Scientist: Which surface does this minibinder cover on its target, a tetratricopeptide repeat-containing protein from Alicyclobacillus?

The target sequence is MPANITNQTTSANVAGKAPSVSSNGHGGLIVGGEAYGGQDNLAKYEKAADAHPSDAHAQIQAGISAYVNGDMQKAIRYYKKAISDDPKNVIPYNNLGNVYYRGLKQPKEALQYYQKATQVDPSYGFGWLNLGLCELDLGDKSAAKAAFQQGLSKVSKSDPLYKSFQDNLKKLS

The 69-residue starting binder is MKFTLEERLEQLKEFAELVVKYKDKLSPEEKVPYGILIKHQVEQIVKDFGEESKEKALEAIEEALKELE

Here is the predicted structure of the unmutated complex.
Amino acid sequence: MPANITNQTTSANVAGKAPSVSSNGHGGLIVGGEAYGGQDNLAKYEKAADAHPSDAHAQIQAGISAYVNGDMQKAIRYYKKAISDDPKNVIPYNNLGNVYYRGLKQPKEALQYYQKATQVDPSYGFGWLNLGLCELDLGDKSAAKAAFQQGLSKVSKSDPLYKSFQDNLKKLS
Amino acid sequence: MKFTLEERLEQLKEFAELVVKYKDKLSPEEKVPYGILIKHQVEQIVKDFGEESKEKALEAIEEALKELE
């Protein structure tokens, strides 16, 4: 259930200073997403996706808009369609994992999608991170350690994820 | 395995830091879902640990932003 605290209401808490990224008041980062929110925007992206059923990009955008608007079932349908259109694109697999894990609070169901993301693109470091975090939440420390070790091996030392994998592995040792 | 509030706040801060560090390298199809994922993590913390935890979760995000500026 999305928290709909918008504009300056959260500035009354600890972050009295106006941080440029968290100004939406939802406890999230504003890295985009306003263009996807609201029923008018969802309708726009759905119309484009429906008019172009073979365009994986259009399907992903509709899935994102559905997700932003809290419609997890629509997000799932569009992301699965995107996979059908382009099964080698890692993004909808990872996004499906996010919907199940965080949107629907179903970490066990999310595993299969994060696992597919790592298979489709083993160099996609967020895939390994998300898989490992999901496995930790489920209590499988051995699987999580393996996922973080794989992630560590697939990213360069200059990648911010490299330190993230190292830190997570230290916590598990 | 169940995480403590402190562990959940640290995970939130670390993930937020990653998203900020990557924001200019991620496509819109990647970064928008990650921003929403952070919001969902805050919501999960509040559901698991009560309304008082919301302020701490927002602090963790603010700390992530300050360390990168």
């Amino acid at each position: 259930m999305p928290a709909n605290i918008t504009n300056q209401t959260t500035s009354a808490n600890v972050a009295g200073k106006a941080p440029s990224v968290s100004s939406n008041g939802h406890g999230g980062l504003i890295v985009g997403g306003e263009a996807y929110g609201g029923q008018d925007n969802l309708a726009k992206y759905e119309k484009a996706a429906d008019a172009h059923p073979s365009d994986a990009h259009a399907q992903i955008q509709a899935g994102i808009s559905a997700y932003v608007n809290g419609d997890m079932q629509k997000a799932i349908r569009y992301y699965k369609k995107a996979i059908s259109d382009d099964p080698k694109n890692v993004i909808p697999y990872n996004n499906l994992g996010n919907v199940y894990y965080r949107g629907l609070k179903q970490p066990k169901e999310a595993l299969q999608y994060y696992q597919k993301a790592t298979q489709v693109d083993p160099s996609y470091g967020f895939g390994w991170l998300n898989l490992g975090l999901c496995e930790l939440d489920l209590g499988d420390k051995s699987a999580a350690k393996a996922a973080f070790q794989q992630g560590l091996s697939k990213v360069s030392k200059s990648d911010p994820l490299y330190k993230s994998f190292q830190d997570n592995l230290k916590k598990l040792s | 395995m169940k995480f403590t509030l402190e562990e959940r706040l640290e995970q939130l801060k670390e993930f937020a830091e990653l998203v900020v560090k990557y924001k200019d390298k991620l496509s819109p199809e990647e970064k928008v879902p990650y921003g929403i994922l952070i919001k969902h993590q805050v919501e999960q913390i509040v559901k698991d640990f009560g309304e008082e935890s919301k302020e701490k979760a927002l602090e963790a995000i603010e700390e992530a932003l300050k360390e990168l500026e």

Colleague: It covers several helices and nearby loops, where aromatic and aliphatic side chains mix with charged ones. Every structure and binding outcome here is computed, and none is measured. Each variant is compared with the template, the best design so far.

Scientist: What does p.Glu55Trp do? Binder Glu55, in helix 3, has no lasting target contact.

Colleague: It is predicted to leave binding about the same, so the template stays. Tryptophan finds no steady partner either, which probably explains this, although binder His40 gains contact with target Gly103.

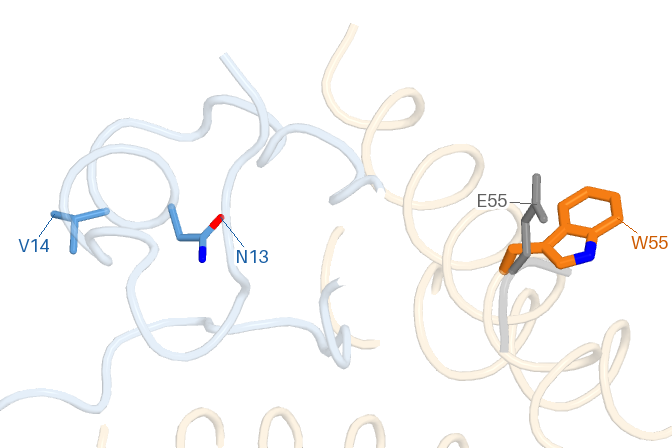
The p.Glu55Trp swap with target Asn13 and Val14, showing the old side chain in gray, the new in orange and target residues in blue. In every panel, a dashed line is a polar contact in that particular model; only those that persist from model to model count as bonds in the text.

Scientist: And p.Met1Tyr/p.Tyr22Trp? The binder's terminal Met1 touches target Lys141. Tyr22, in helix 1, rests against target Phe126, Pro160 and Leu161 and hydrogen-bonds to Asp159.

Colleague: The pair is predicted to destabilize the complex severely and is dropped. No reliable bound arrangement emerges. Tryptophan is bulkier and lacks tyrosine's hydroxyl, so it may fit poorly, but either swap could be responsible.

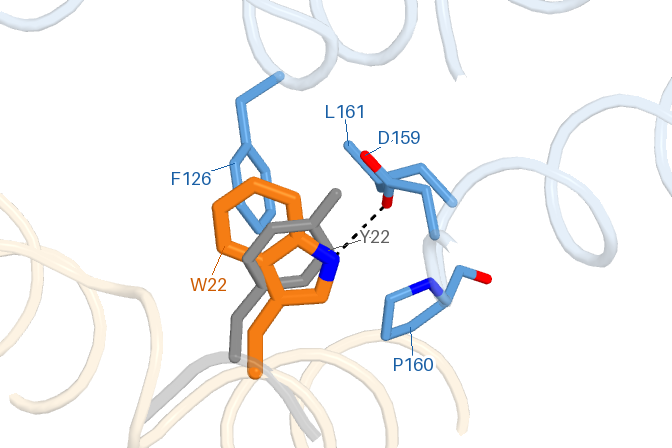
The p.Tyr22Trp swap with target Phe126, Asp159, Pro160 and Leu161.

Scientist: What about p.Val19His/p.Glu29Ser/p.Tyr34Ser/p.Gln41Glu? Val19, in helix 1, grazes target Leu29 and Val31. In helix 2, Glu29 hydrogen-bonds to target His57 and touches Ile60 and Ile64; Tyr34 hydrogen-bonds to target Asn94 and Tyr124 and touches Phe126; Gln41 meets target Arg102.

Colleague: Predicted binding hardly changes, and the template stays. The binder shifts, with His19 touching target Ile30 and Glu41 forming a salt bridge to target Arg102, while the serines make little contact. Gains may offset losses.

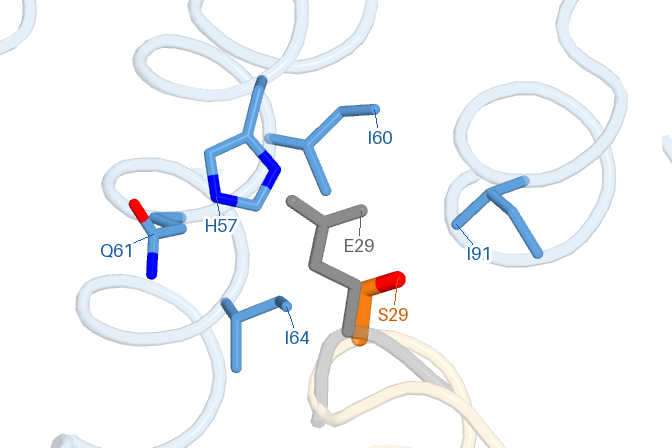
The p.Glu29Ser swap with target His57, Ile60, Gln61, Ile64 and Ile91.

Scientist: In helix 3, Ile61 leans on target Leu29. How does p.Ile61Asn fare?

Colleague: The complex is predicted to be about as stable, and the swap isn't kept. The binder moves, and both Asn61 and its Ile38 lose target Leu29, suggesting those nonpolar contacts are dispensable here.

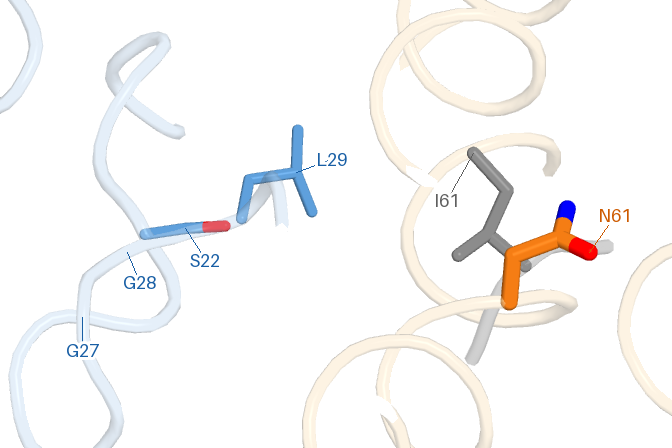
The p.Ile61Asn swap with target Ser22, Gly27, Gly28 and Leu29.

Scientist: And p.Ile36Met, where helix 2 meets target Tyr67 and Val68?

Colleague: That is predicted to boost binding and becomes the template. Methionine keeps both partners, and its flexible, unbranched chain may fit this nonpolar patch better. Elsewhere, binder Lys23 and Lys39 gain target Pro19 and Asn4, respectively, while binder Glu14 nears the like-charged target Asp167.

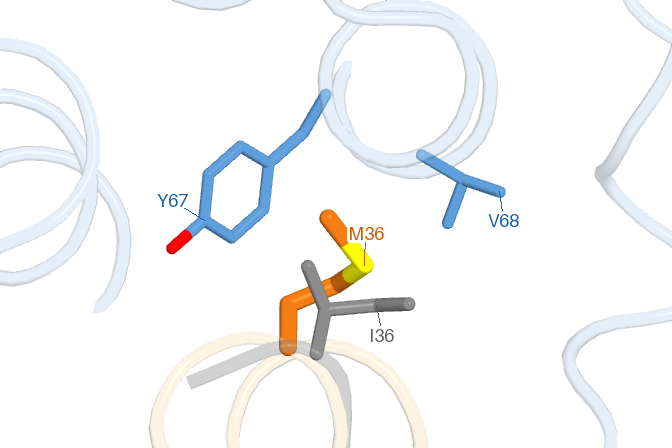
The p.Ile36Met swap with target Tyr67 and Val68.

Scientist: What happens with p.Phe15Ile/p.Val32Phe/p.Tyr34Leu/p.Lys39His? Phe15, in helix 1, touches target Leu129. In helix 2, Val32 sits against target Gly32, Gly33, Tyr36 and Ile64; Tyr34 engages target Asn94, Tyr124 and Phe126; Lys39 touches target Asn4, Ile5 and Thr6.

Colleague: Together they are predicted to diminish binding sharply and are discarded. The binder cannot be placed with confidence. Phenylalanine might crowd the space valine fills, but no single swap can be blamed.

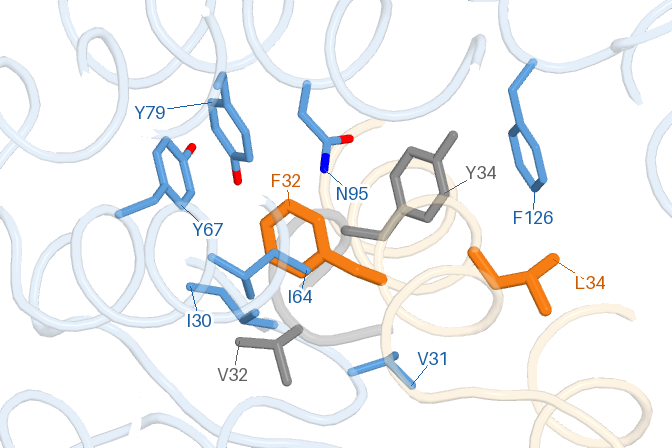
The p.Val32Phe/p.Tyr34Leu swaps with target residues including Ile64, Tyr67, Asn95 and Phe126.

Scientist: How about p.Glu14His/p.Lys23Arg/p.Leu26Gly/p.Lys31Thr? In helix 1, Glu14 forms a salt bridge with target Lys171, near Asp167, and Lys23 touches target Pro19. Loop residue Leu26 meets target Phe126, and Lys31, in helix 2, meets target Val31.

Colleague: This variant is predicted to destabilize the complex greatly, so the template stands. With no trustworthy arrangement, contacts cannot say why. Losing the salt bridge or loosening the loop with glycine might contribute.

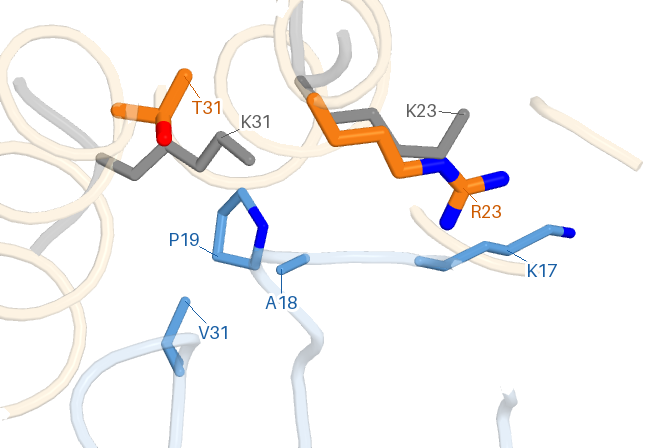
The p.Lys23Arg/p.Lys31Thr swaps with target Lys17, Ala18, Pro19 and Val31.

Scientist: And p.Glu29Pro/p.Tyr34Ala/p.Glu62Lys/p.Leu65Met? Glu29 engages target His57, Ile60 and Ile64, with a backbone hydrogen bond to Asn95. Tyr34 meets target Asn94, Tyr124 and Phe126. In helix 3, Glu62 has no steady partner and Leu65 touches target Val21.

Colleague: They are predicted to diminish binding drastically and aren't kept. The binder's placement becomes uncertain. Proline could disturb the backbone of helix 2 while removing glutamate's contacts, though its effect isn't isolated.

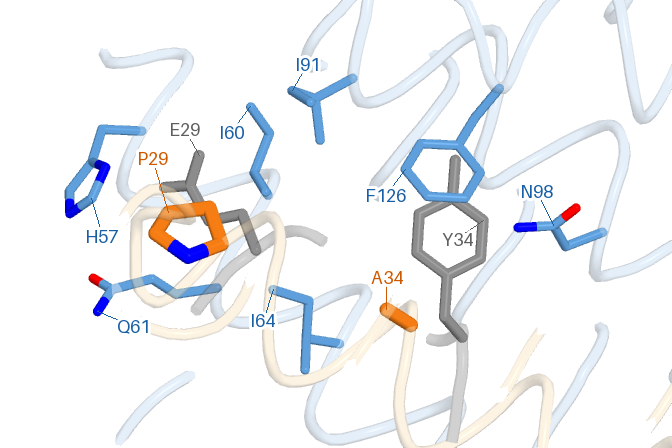
The p.Glu29Pro/p.Tyr34Ala swaps with target residues including His57, Ile64, Asn98 and Phe126.

Scientist: Gly35, in helix 2, just brushes target Leu29. What does p.Gly35Glu do?

Colleague: It is predicted to destabilize the complex and is dropped. Glutamate reaches target Ser20, Val21 and Val31, but other contacts vanish, including the backbone hydrogen bond between binder Glu29 and target Asn95. A charge against valines may cost more than the added contact returns.

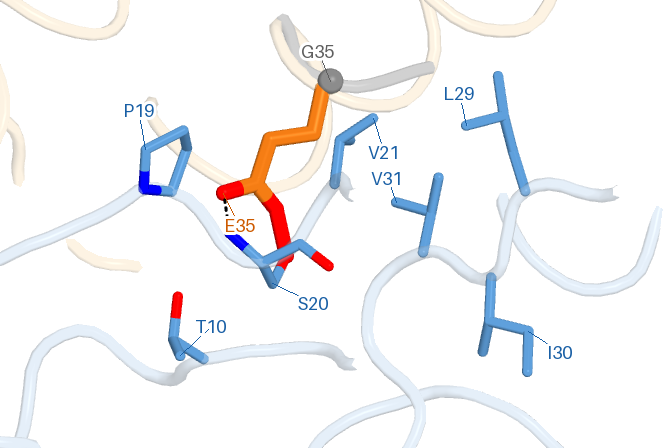
The p.Gly35Glu swap with target residues including Ser20, Val21, Leu29 and Val31.

Scientist: Farther along helix 2, Gln44 hydrogen-bonds to target Arg102 and touches Lys105. What about p.Gln44Asp?

Colleague: This swap is predicted to stabilize the complex and joins Met36 in the template. Aspartate forms salt bridges with both basic residues, so charge complementarity is the likely reason. As the binder shifts, its Glu10 also pairs with target Lys171, while its Leu26 leaves target Phe126.

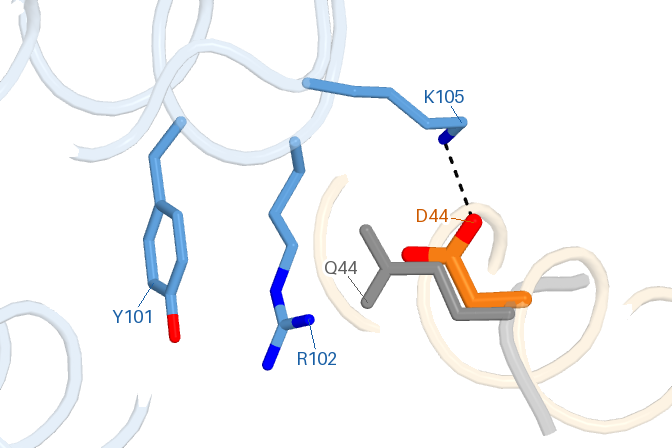
The p.Gln44Asp swap with target Tyr101, Arg102 and Lys105.

Scientist: And p.Pro33Val/p.Gln41Met, in the same helix? Pro33 touches target Ile64 and Asn95, and Gln41 lies against target Arg102.

Colleague: The pair is predicted to boost binding, and both carry forward. The binder shifts, but these positions keep their partners, so contacts alone don't explain it. Valine restores a backbone amide hydrogen, and methionine may suit arginine's aliphatic stem; either or both could help.

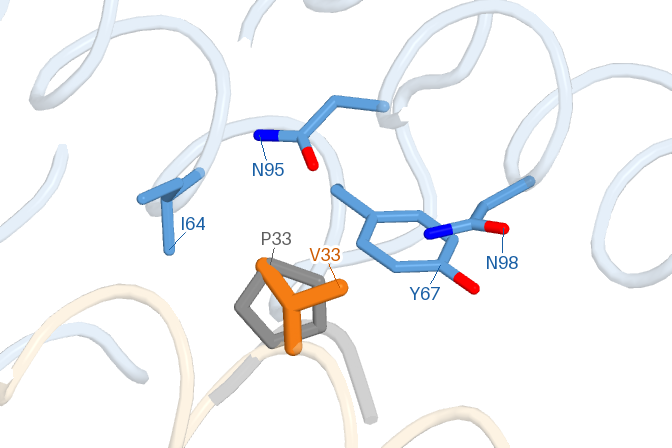
The p.Pro33Val swap with target Ile64, Tyr67, Asn95 and Asn98.

Scientist: Binder Leu65 now rests on target Leu29. How does p.Leu65Ile compare?

Colleague: Predicted binding is essentially unchanged, so the template stays. Isoleucine keeps that contact, probably because its size and nonpolar character are similar.

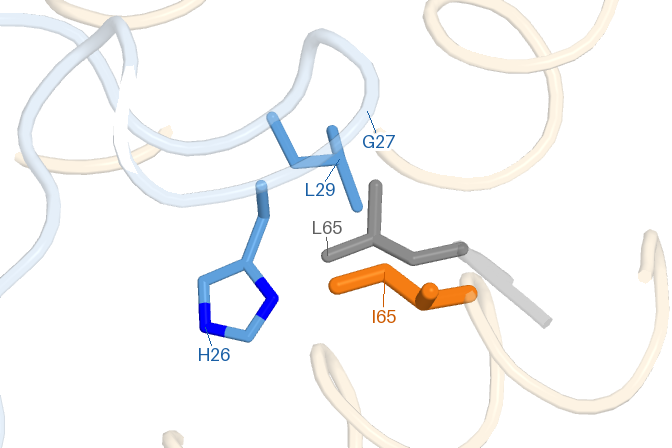
The p.Leu65Ile swap with target His26, Gly27 and Leu29.

Scientist: What about p.Tyr34Gln? The tyrosine still hydrogen-bonds to target Asn94 and Tyr124 and touches Phe126.

Colleague: It is predicted to leave stability about level and isn't adopted. In a shifted arrangement, glutamine retains target Phe126 but neither hydrogen bond, suggesting those bonds add little overall.

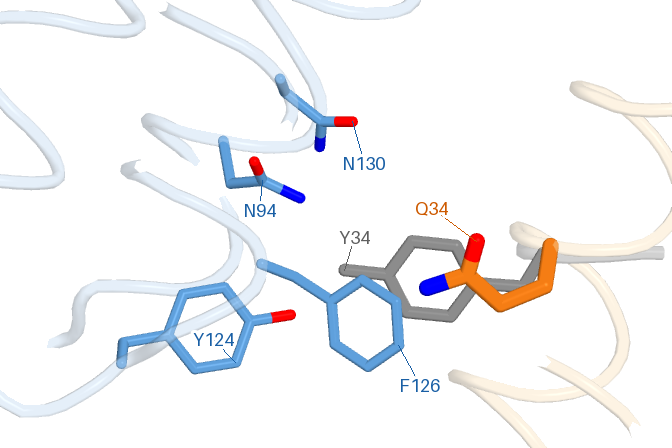
The p.Tyr34Gln swap with target Asn94, Tyr124, Phe126 and Asn130.

Scientist: And p.His40Gln? His40, in helix 2, lies against target Tyr67 and Arg102, hydrogen-bonding to the tyrosine.

Colleague: No clear change in binding is predicted, and the template stands. Although the binder moves, glutamine preserves those contacts, its amide apparently standing in for the polar ring.

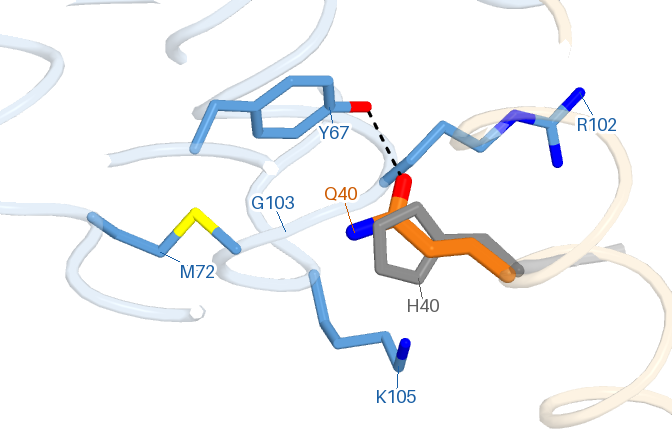
The p.His40Gln swap with target residues including Tyr67, Met72 and Arg102.

Scientist: What does p.Tyr34Gln/p.His40Gln/p.Asp48Glu/p.Leu65Ile give? Tyr34, His40 and Leu65 have the contacts just described, and Asp48, in helix 2, has no steady partner.

Colleague: The combination is predicted to boost binding and becomes the template. Gln34 keeps target Phe126, Gln40 keeps target Tyr67 and Arg102, and neither Glu48 nor Ile65 makes lasting contact. The binder resettles, its Arg8 forming a salt bridge with target Asp137 and its Glu29 hydrogen-bonding to target Tyr36, while its Glu30 loses contacts. That repositioning may explain the gain. Three swaps are neutral alone, but p.Asp48Glu isn't isolated, so none earns sole credit.

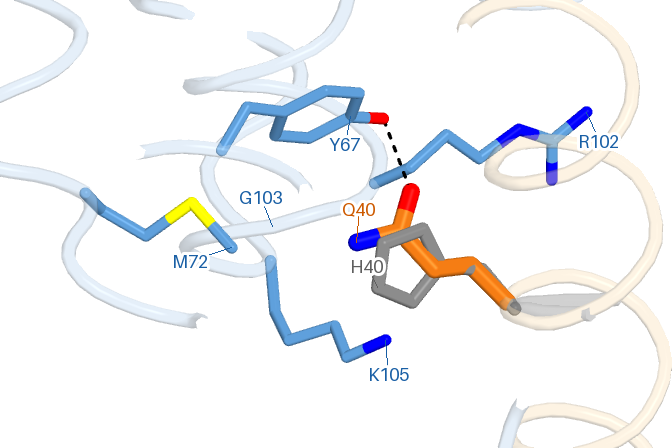
The p.His40Gln swap within the combined variant, with target residues including Tyr67, Arg102 and Lys105.

Scientist: Which design is best overall?

Colleague: That one, carrying p.Pro33Val/p.Tyr34Gln/p.Ile36Met/p.His40Gln/p.Gln41Met/p.Gln44Asp/p.Asp48Glu/p.Leu65Ile. Together these are predicted to boost binding greatly over the start, with a confidently modelled interface.

Its sequence is MKFTLEERLEQLKEFAELVVKYKDKLSPEEKVVQGMLIKQMVEDIVKEFGEESKEKALEAIEEAIKELE

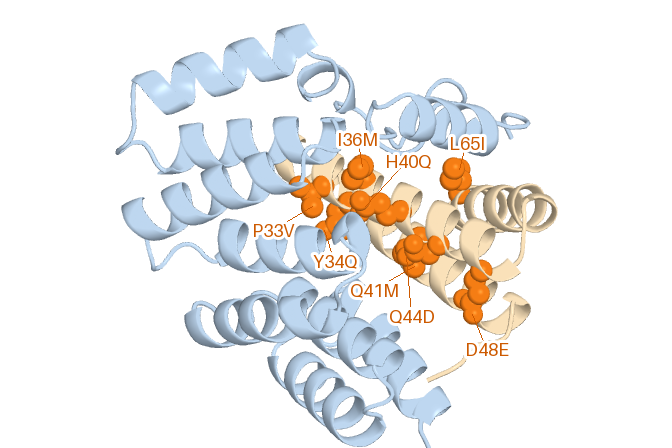
The whole final complex, with the target pale blue, the binder pale orange and side chains that differ from the start as orange spheres.

Scientist: So what does this target want from a binder?

Colleague: The predictions favor nonpolar packing flanked by matched polar groups. In binder helix 1, Phe15, Leu18 and Tyr22 cover target Leu129, Phe126, Pro160 and Leu161, with the tyrosine hydrogen-bonding to target Asp159. Binder Glu10 and Glu14 pair with target Lys171, and binder Arg8 with target Asp137.

In helix 2, they favor Glu29 hydrogen-bonding to target Tyr36, His57 and Gln61, compact valines at 32 and 33 against target Ile64, and flexible Met36 on target Tyr67 and Val68. Binder Leu37, Gln40 and Met41 lie against target Arg102. An acid at binder position 44 suits this basic patch, pairing with target Lys105 in the final design.

Binder positions 34, 40, 55, 61 and 65 tolerate at least some swaps. The predictions disfavor glutamate at binder position 35. Extra bulk at 22 or 32, glycine at 26 and proline at 29 also warrant caution, though each appears only alongside other swaps.